# Substitutions in a minibinder against a WXG100 protein

The starting design is a 94-residue helical minibinder, rich in glutamate and lysine, that finds no convincing placement on its target. That target is a WXG100 family type VII secretion target from an unclassified Nocardioides, possibly one domain of the protein.

Target: MNIRIDPARITSGADAIASRAADMAVRRLAIERSVDSLLTGWRGDAAAAFEAQWQEWRADADRVIDGLAASTDALRCARDDLSSGDVSVGETQDRIRGRLG

Starting design: EEEEEKEEIKELAKEVLDLIDDKIEETKKQLASASSSSSSSSVTTIVISKLVKLMFLKEMLEILMAAVAVTSDEVPLKKDKKDIKIIKKMAKKV

Co-folded model of the target and the binder:
């Protein structure tokens, strides 16, 4: 069992994560549209408080979504290095180094 | 050491998932109460907004954990742990 790095497995995993991250970004936009629709017809102090909480909550959601995008980018870089040559340890170290900043 | 942090991340995710599920059930009870009490539509709107937020958080956590499960050796675990903690904070604010 010497499956150090399998390009097909990494390609499949990276594509799956990217697809789910894209789906989550679409869902975030749909939720944002639902919230905008809700706020359009909703007025008063309760609506203002909800909007303030929503804005803070949305910023945190965007940070998590950005983290998933960074994870998929790292996996795709590892895949590309597998395709271009010697692959196992050096490629992983380069991508991990960018994270350690 | 990386295996220990991976297990810690899975335990944290389970804790956060349970928290989110508990809040979803509580929010569903609030919705049922608001509907039967002839409360104003703004109370019902607030409760529905809470449910929407909680369902979005659950989806985010599920996607994050699927990513961790598929490529855990190649994905930076410190960022995953930070993201789960952000989801926990967001759920507590709902």
């Amino acid at each position: 069992m010497n499956i150090r790095i399998d390009p097909a497995r990494i390609t499949s995993g990276a594509d799956a994560i990217a697809s789910r991250a894209a789906d989550m970004a679409v869902r975030r936009l749909a939720i944002e549209r639902s919230v905008d629709s809700l706020l359009t017809g909703w007025r008063g102090d309760a609506a203002a408080a909800f909007e303030a909480q929503w804005q803070e909550w949305r910023a945190d959601a965007d940070r998590v979504i950005d983290g998933l995008a960074a994870s998929t980018d790292a996996l795709r870089c590892a895949r590309d290095d597998l395709s271009s040559g010697d692959v196992s340890v050096g490629e992983t170290q380069d991508r991990i180094r960018g994270r350690l900043g | 050491e990386e295996e220990e942090e991976k297990e810690e991340i899975k335990e944290l995710a389970k804790e956060v998932l349970d928290l989110i599920d508990d809040k979803i059930e509580e929010t569903k009870k609030q919705l049922a109460s608001a509907s039967s009490s002839s409360s104003s539509s703004s109370v019902t709107t607030i409760v529905i907004s809470k449910l929407v937020k909680l369902m979005f958080l659950k989806e985010m956590l599920e996607i994050l954990m699927a990513a961790v499960a598929v490529t855990s050796d190649e994905v930076p675990l410190k960022k995953d742990k930070k993201d789960i903690k952000i989801i926990k904070k967001m759920a507590k604010k709902v």

Every structure and binding verdict here comes from computation, not experiment. Each variant is built on the current lead, initially the starting design, and compared with it.

## Variant 1: K53N

Binder Lys53, in helix 2, has no assignable partners while the pose is unsettled. With asparagine there, predicted binding is essentially unchanged. The pose stays uncertain, and the substitution is dropped.

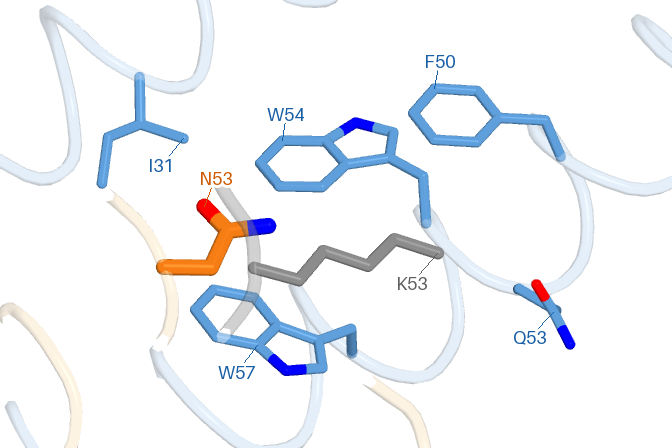
K53N near target Ile31, Trp54 and Trp57, with the old side chain gray, the new one orange and target residues blue. Each close-up shows one of several predicted models, with close polar atoms joined by dashes; a bond that most other predictions lack is treated as absent in the text.

## Variant 2: A66G

Binder Ala66, also in helix 2, likewise lacks defined contacts. Removing its methyl group leaves predicted affinity about level. Gly66 makes no lasting contact with the target, and the starting design remains the lead.

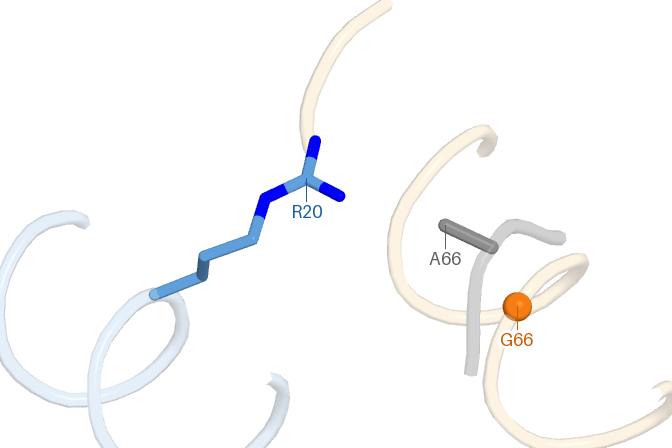
A66G with target Arg20.

## Variant 3: D83Y

Binder Asp83, in helix 3, has no reliable position against the target. Tyrosine here is predicted to improve binding, and the variant becomes the current lead. The ring packs against target Val64 and Gly67. Glycine leaves an open patch on a helix, which a flat aromatic ring probably covers better than a short, charged carboxylate.

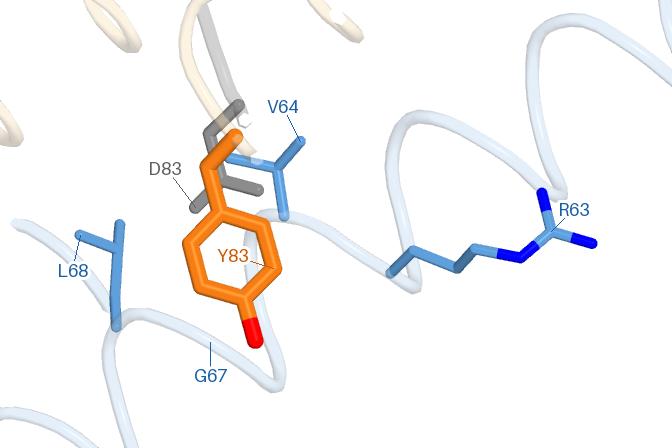
D83Y with target Arg63, Val64, Gly67 and Leu68.

## Variant 4: S42T and K93N

Binder Ser42, in helix 2, has no consistent partner, while Lys93, in helix 3, forms a salt bridge with target Glu56. The double variant outperforms the lead in silico, and both substitutions are carried forward.

Thr42 grazes target Leu38, and Asn93 makes a backbone hydrogen bond with target Gln53. Binder Met90 gains another with target Trp57, while binder Glu62 loses its salt bridge to target Arg20. This variant alone cannot say which substitution helps.

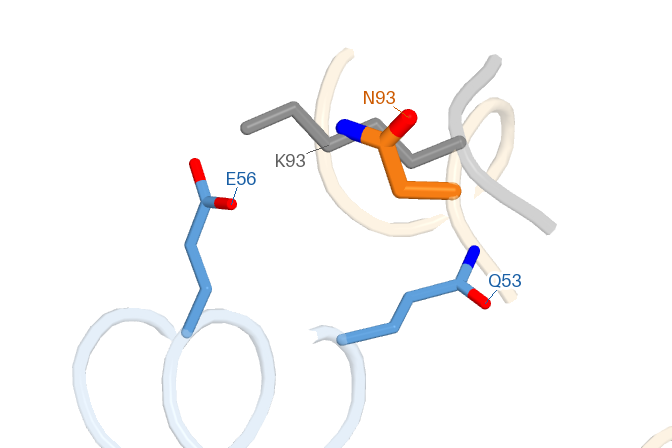
K93N with target Gln53 and Glu56.

## Variant 5: F56Y and I86H

Binder Phe56, in helix 2, lies against target Met24, Arg27, Arg28, Ile31 and Trp57. Binder Ile86, in helix 3, rests on target Asp60 and Val64. The modelled interface deteriorates sharply, and the pair is rejected. No dependable pose remains. Both substitutions put polar groups into packed sites, so either could be responsible.

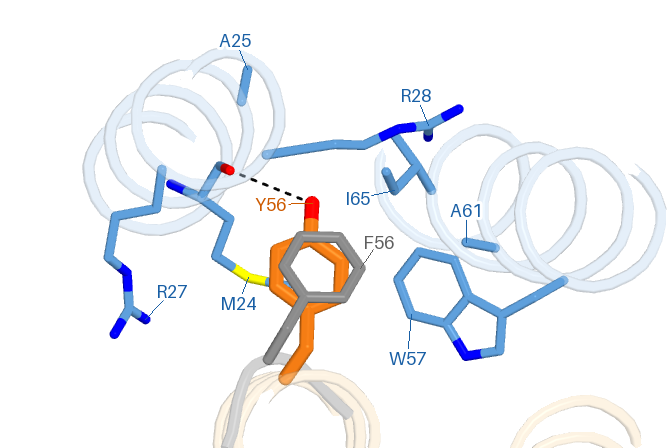
F56Y with target Met24, Arg27, Arg28 and Trp57.

## Variant 6: I63M

Binder Ile63, in helix 2, contacts target Arg20, Met24 and Leu68. Predicted affinity is lower with methionine, so isoleucine stays.

Met63 keeps those partners and adds target Ala21, and binder Glu59 pairs with target Arg27. However, the backbone hydrogen bonds at binder Met90 and Asn93 disappear. The longer, more flexible side chain may seat the binder less well.

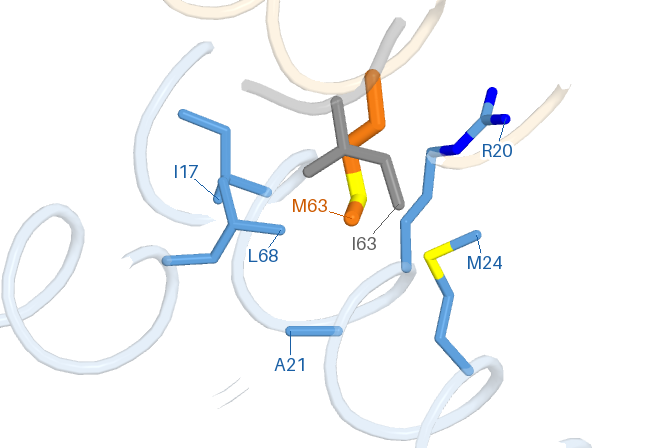
I63M with target Arg20, Ala21, Met24 and Leu68.

## Variant 7: F56A

Alanine replaces the binder ring that spans target Met24, Arg27, Arg28, Ile31 and Trp57. The variant is predicted to bind far worse and is discarded.

Ala56 reaches only target Met24. Binder Met90 loses its hydrogen bond to target Trp57, although binder Glu62 regains target Arg20. The site appears to need a large nonpolar group.

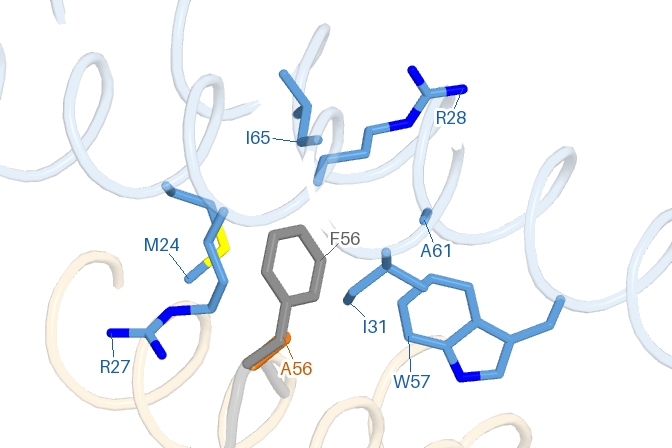
F56A with target Met24, Arg27, Arg28, Ile31 and Trp57.

## Variant 8: V70L

Binder Val70, in helix 2, touches target Leu75. The modelled interface improves with leucine, which joins the current lead. Leu70 keeps that contact and extends to target Gly13. As with binder Tyr83, a larger side chain seems to fill the space a target glycine leaves.

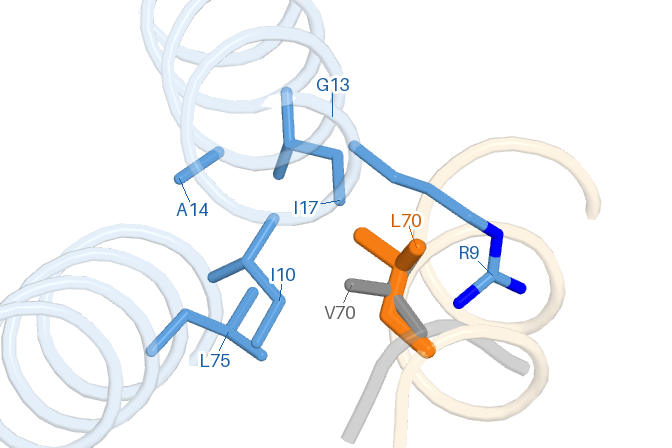
V70L with target Gly13, Ile17 and Leu75.

## Variant 9: A69D and E74V

Binder Ala69, in helix 2, has no regular contact, and Glu74, in the following loop, leans on target Ile5. Predicted binding hardly moves, and neither substitution is kept. Asp69 finds no partner, Val74 only brushes target Ile5, and binder Thr71 picks up target Leu75. These positions look peripheral.

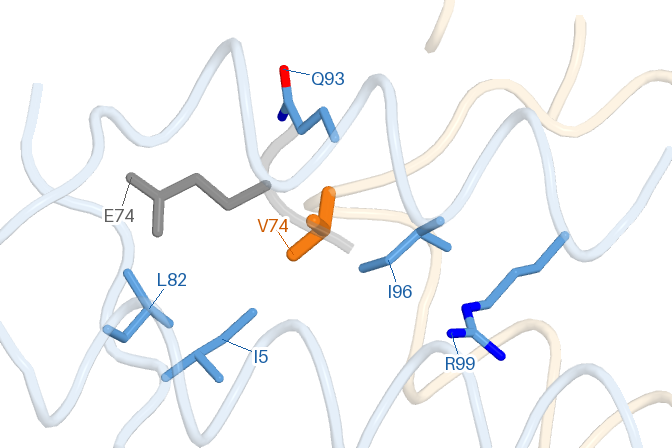
E74V with target Ile5, Leu82 and Ile96.

## Variant 10: I63M

Methionine now enters the lead carrying Leu70, where binder Ile63 still contacts target Arg20, Met24 and Leu68. It underperforms in silico and is rejected again.

Met63 adds target Ile17 and Ala21, and binder Ala66 also reaches Ile17. These gains do not explain the result, though both tests suggest that compact, branched isoleucine fits better.

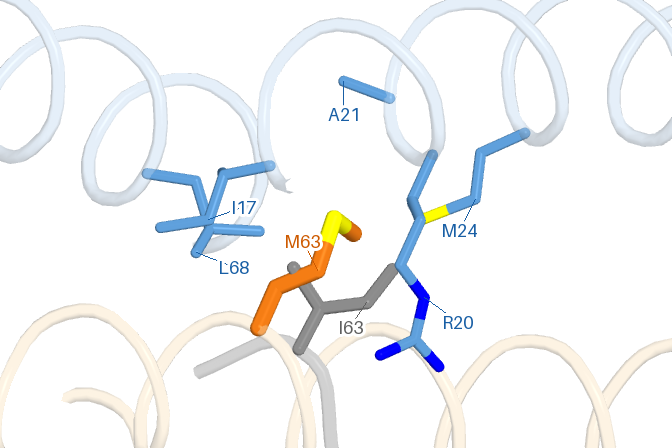
I63M with target Ile17, Arg20, Ala21, Met24 and Leu68.

## Variant 11: N93K

Binder Asn93, now only lightly touching target Gln53, reverts to lysine. The reversal is predicted to impair binding, so asparagine stays.

Lys93 restores the salt bridge to target Glu56, and binder Ala66 contacts target Ile17, so the contacts offer no clear cause. The result does suggest that K93N contributed to the gain in variant 4.

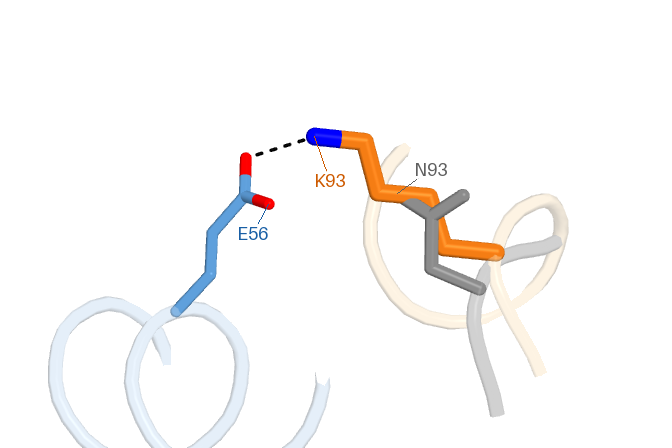
N93K with target Glu56.

## Variant 12: E59R

Binder Glu59, in helix 2, forms a salt bridge with target Arg20 and lies against target Met24. With the charge reversed, predicted affinity is lower, and the lead stands.

Arg59 keeps the Met24 contact and pairs with target Asp23, but sits close to target Arg27. Like-charge repulsion and the lost Arg20 bridge probably outweigh the new pairing.

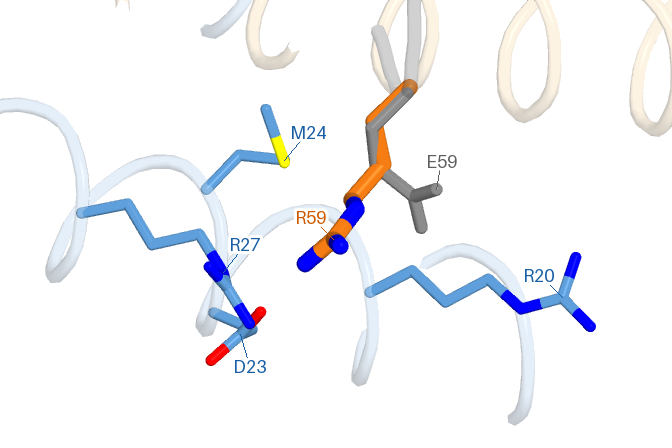
E59R with target Arg20, Asp23, Met24 and Arg27.

## Variant 13: F56K

Lysine replaces binder Phe56 amid target Met24, Arg27, Arg28, Ile31 and Trp57. Predicted binding is much worse, and phenylalanine is retained. The binder no longer settles into a credible pose. Lysine lacks the ring's broad nonpolar face and would bring positive charge near the target arginines, which likely compounds the loss.

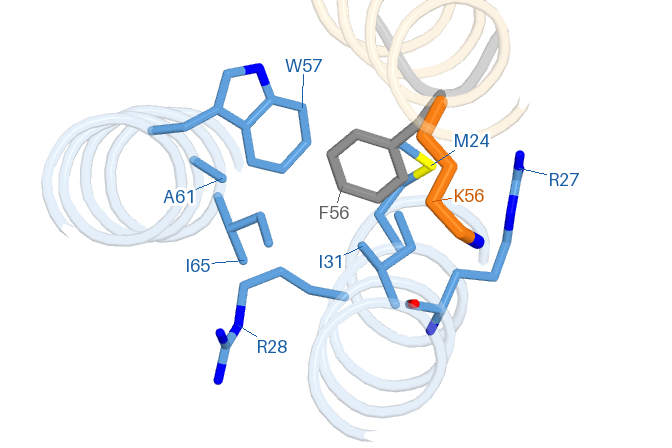
F56K laid onto the earlier design's pose, with target Met24, Arg27, Arg28, Ile31 and Trp57.

## Variant 14: P76I

Binder Pro76, in the loop before helix 3, has no persistent contact. Isoleucine performs about equally in silico and is not adopted.

Ile76 meets target Ala74, binder Ala66 touches target Ile17, and binder Asp80 hydrogen-bonds to target Ser71. Losing proline's rigidity may offset these additions.

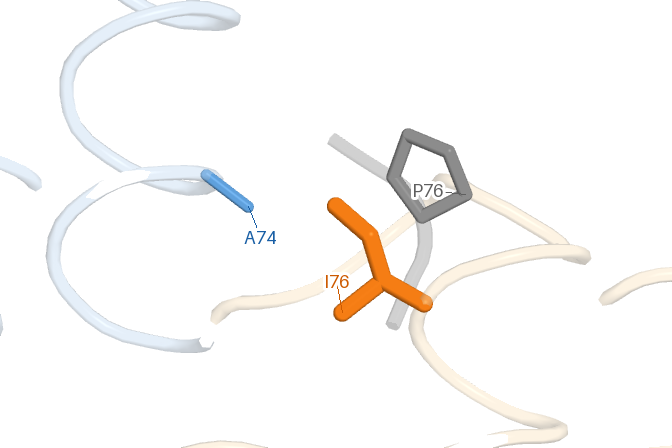
P76I with target Ala74, the old binder laid onto the new pose.

## Variant 15: K53M

In the current lead, binder Lys53 lies along target Trp54 and Trp57. Methionine leaves predicted affinity much the same, and lysine stays.

Met53 contacts the same tryptophans, and binder Lys50 gains target Phe50. Lysine's hydrocarbon stem probably already supplies the packing that methionine offers.

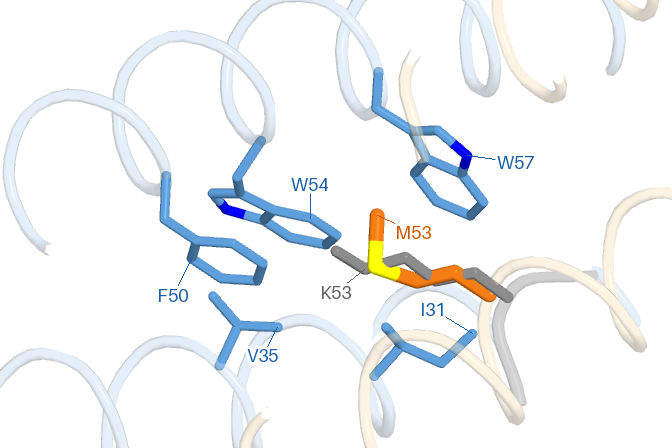
K53M with target Phe50, Trp54 and Trp57.

## Variant 16: I87V

Binder Ile87, in helix 3, packs against target Val64. The variant with the smaller valine is predicted to bind better and becomes the current lead.

Val87 scarcely reaches target Val64, but binder Leu64 now packs there, and binder Ala66 meets target Ile17. Trimming the side chain may let helix 2 settle closer.

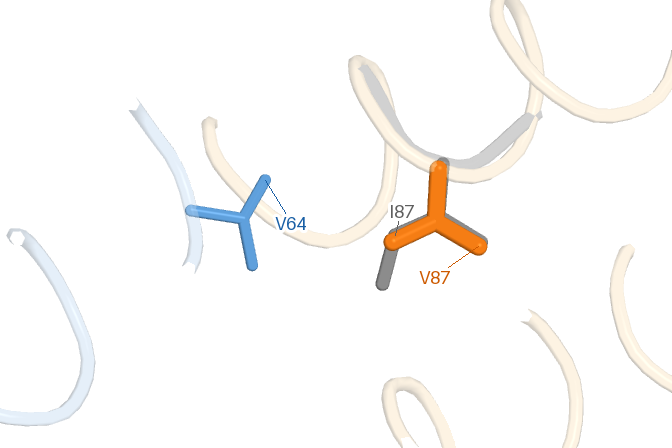
I87V with target Val64.

## Variant 17: S49I and M90R

Binder Ser49, in helix 2, skims target Val35 and Phe50, while Met90, in helix 3, contacts target Trp57, Asp60 and Ala61. Together the substitutions make little difference to predicted binding, and the lead is unchanged.

Ile49 packs against target Ser34, Val35, Leu38 and Phe50. Arg90 lies on target Trp57 and forms salt bridges with target Glu56 and Asp60, but leaves Ala61. Binder Lys53 loses target Ile31 and Trp54, and binder Glu62 loses target Arg20. Gains and losses may cancel.

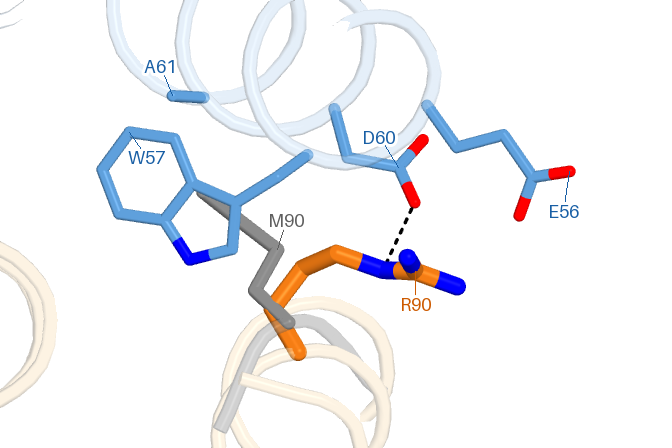
M90R, made alongside S49I, with target Glu56, Trp57, Asp60 and Ala61.

## Variant 18: M90R

Arginine alone replaces binder Met90, which sits on target Trp57, Asp60 and Ala61. The modelled interface deteriorates greatly, and methionine is kept.

Arg90 again bridges to target Glu56 and Asp60 and leaves Ala61. Binder Phe56 gains target Ile65, but binder Ile46 loses target Leu38, and binder Lys53 loses target Ile31 and Trp54. The salt bridges apparently cannot replace the nonpolar packing. By inference, Ile49 compensated in variant 17, although it is never tested alone.

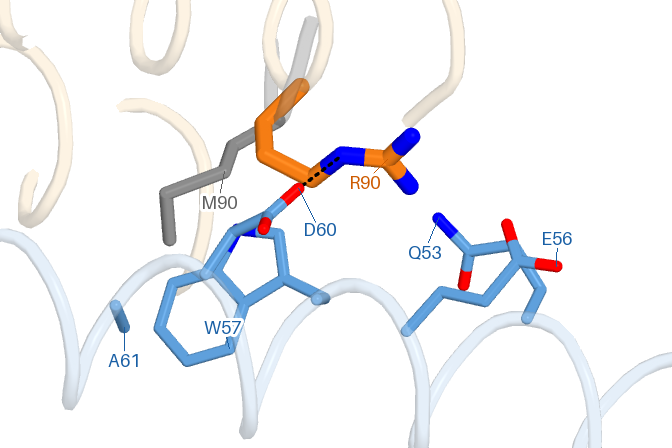
M90R with target Glu56, Trp57, Asp60 and Ala61.

## The final design

The best design overall is variant 16, carrying S42T, V70L, D83Y, I87V and K93N. It is predicted to bind far better than the start, with a confidently modelled interface.

Final design: EEEEEKEEIKELAKEVLDLIDDKIEETKKQLASASSSSSSSTVTTIVISKLVKLMFLKEMLEILMAAVALTSDEVPLKKDKKYIKIVKKMAKNV

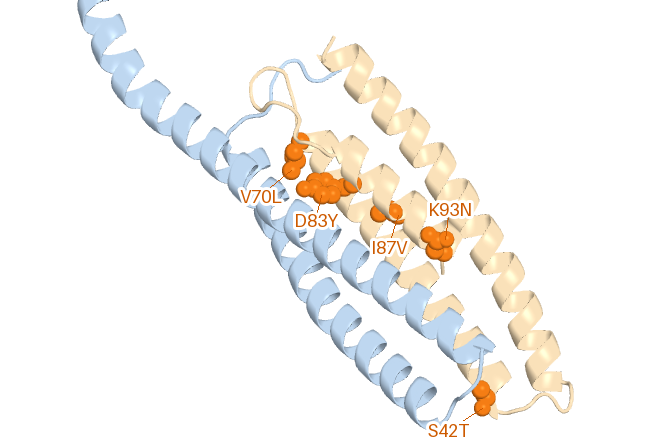
The final complex, with the target pale blue, the binder pale orange and side chains that differ from the start as orange spheres.

## What this target wants

The predictions favor nonpolar packing from binder helices 2 and 3 along the target's helices. Binder Phe56 appears central, filling the site around target Met24, Ile31 and Trp57. Binder position 63 prefers isoleucine against target Met24 and Leu68, and position 90 prefers methionine over target Trp57 and Ala61. Binder Met60, Leu64 and Ile86 cluster around target Val64, where the smaller valine suits binder position 87. The target's Gly13 and Gly67 favor cover from binder Leu70 and Tyr83.

At the edges, the modelled interface pairs binder Glu59 and Glu62 with target Arg20, and binder Lys89 with target Glu56 and Asp60. Binder position 53 accepts lysine or methionine along the target tryptophans, and position 93 favors asparagine over lysine.

The predictions argue against a small or charged residue at binder position 56, methionine at 63, and arginine at 59 or 90. Extra contacts or salt bridges do not by themselves raise predicted affinity, least of all when they displace nonpolar packing.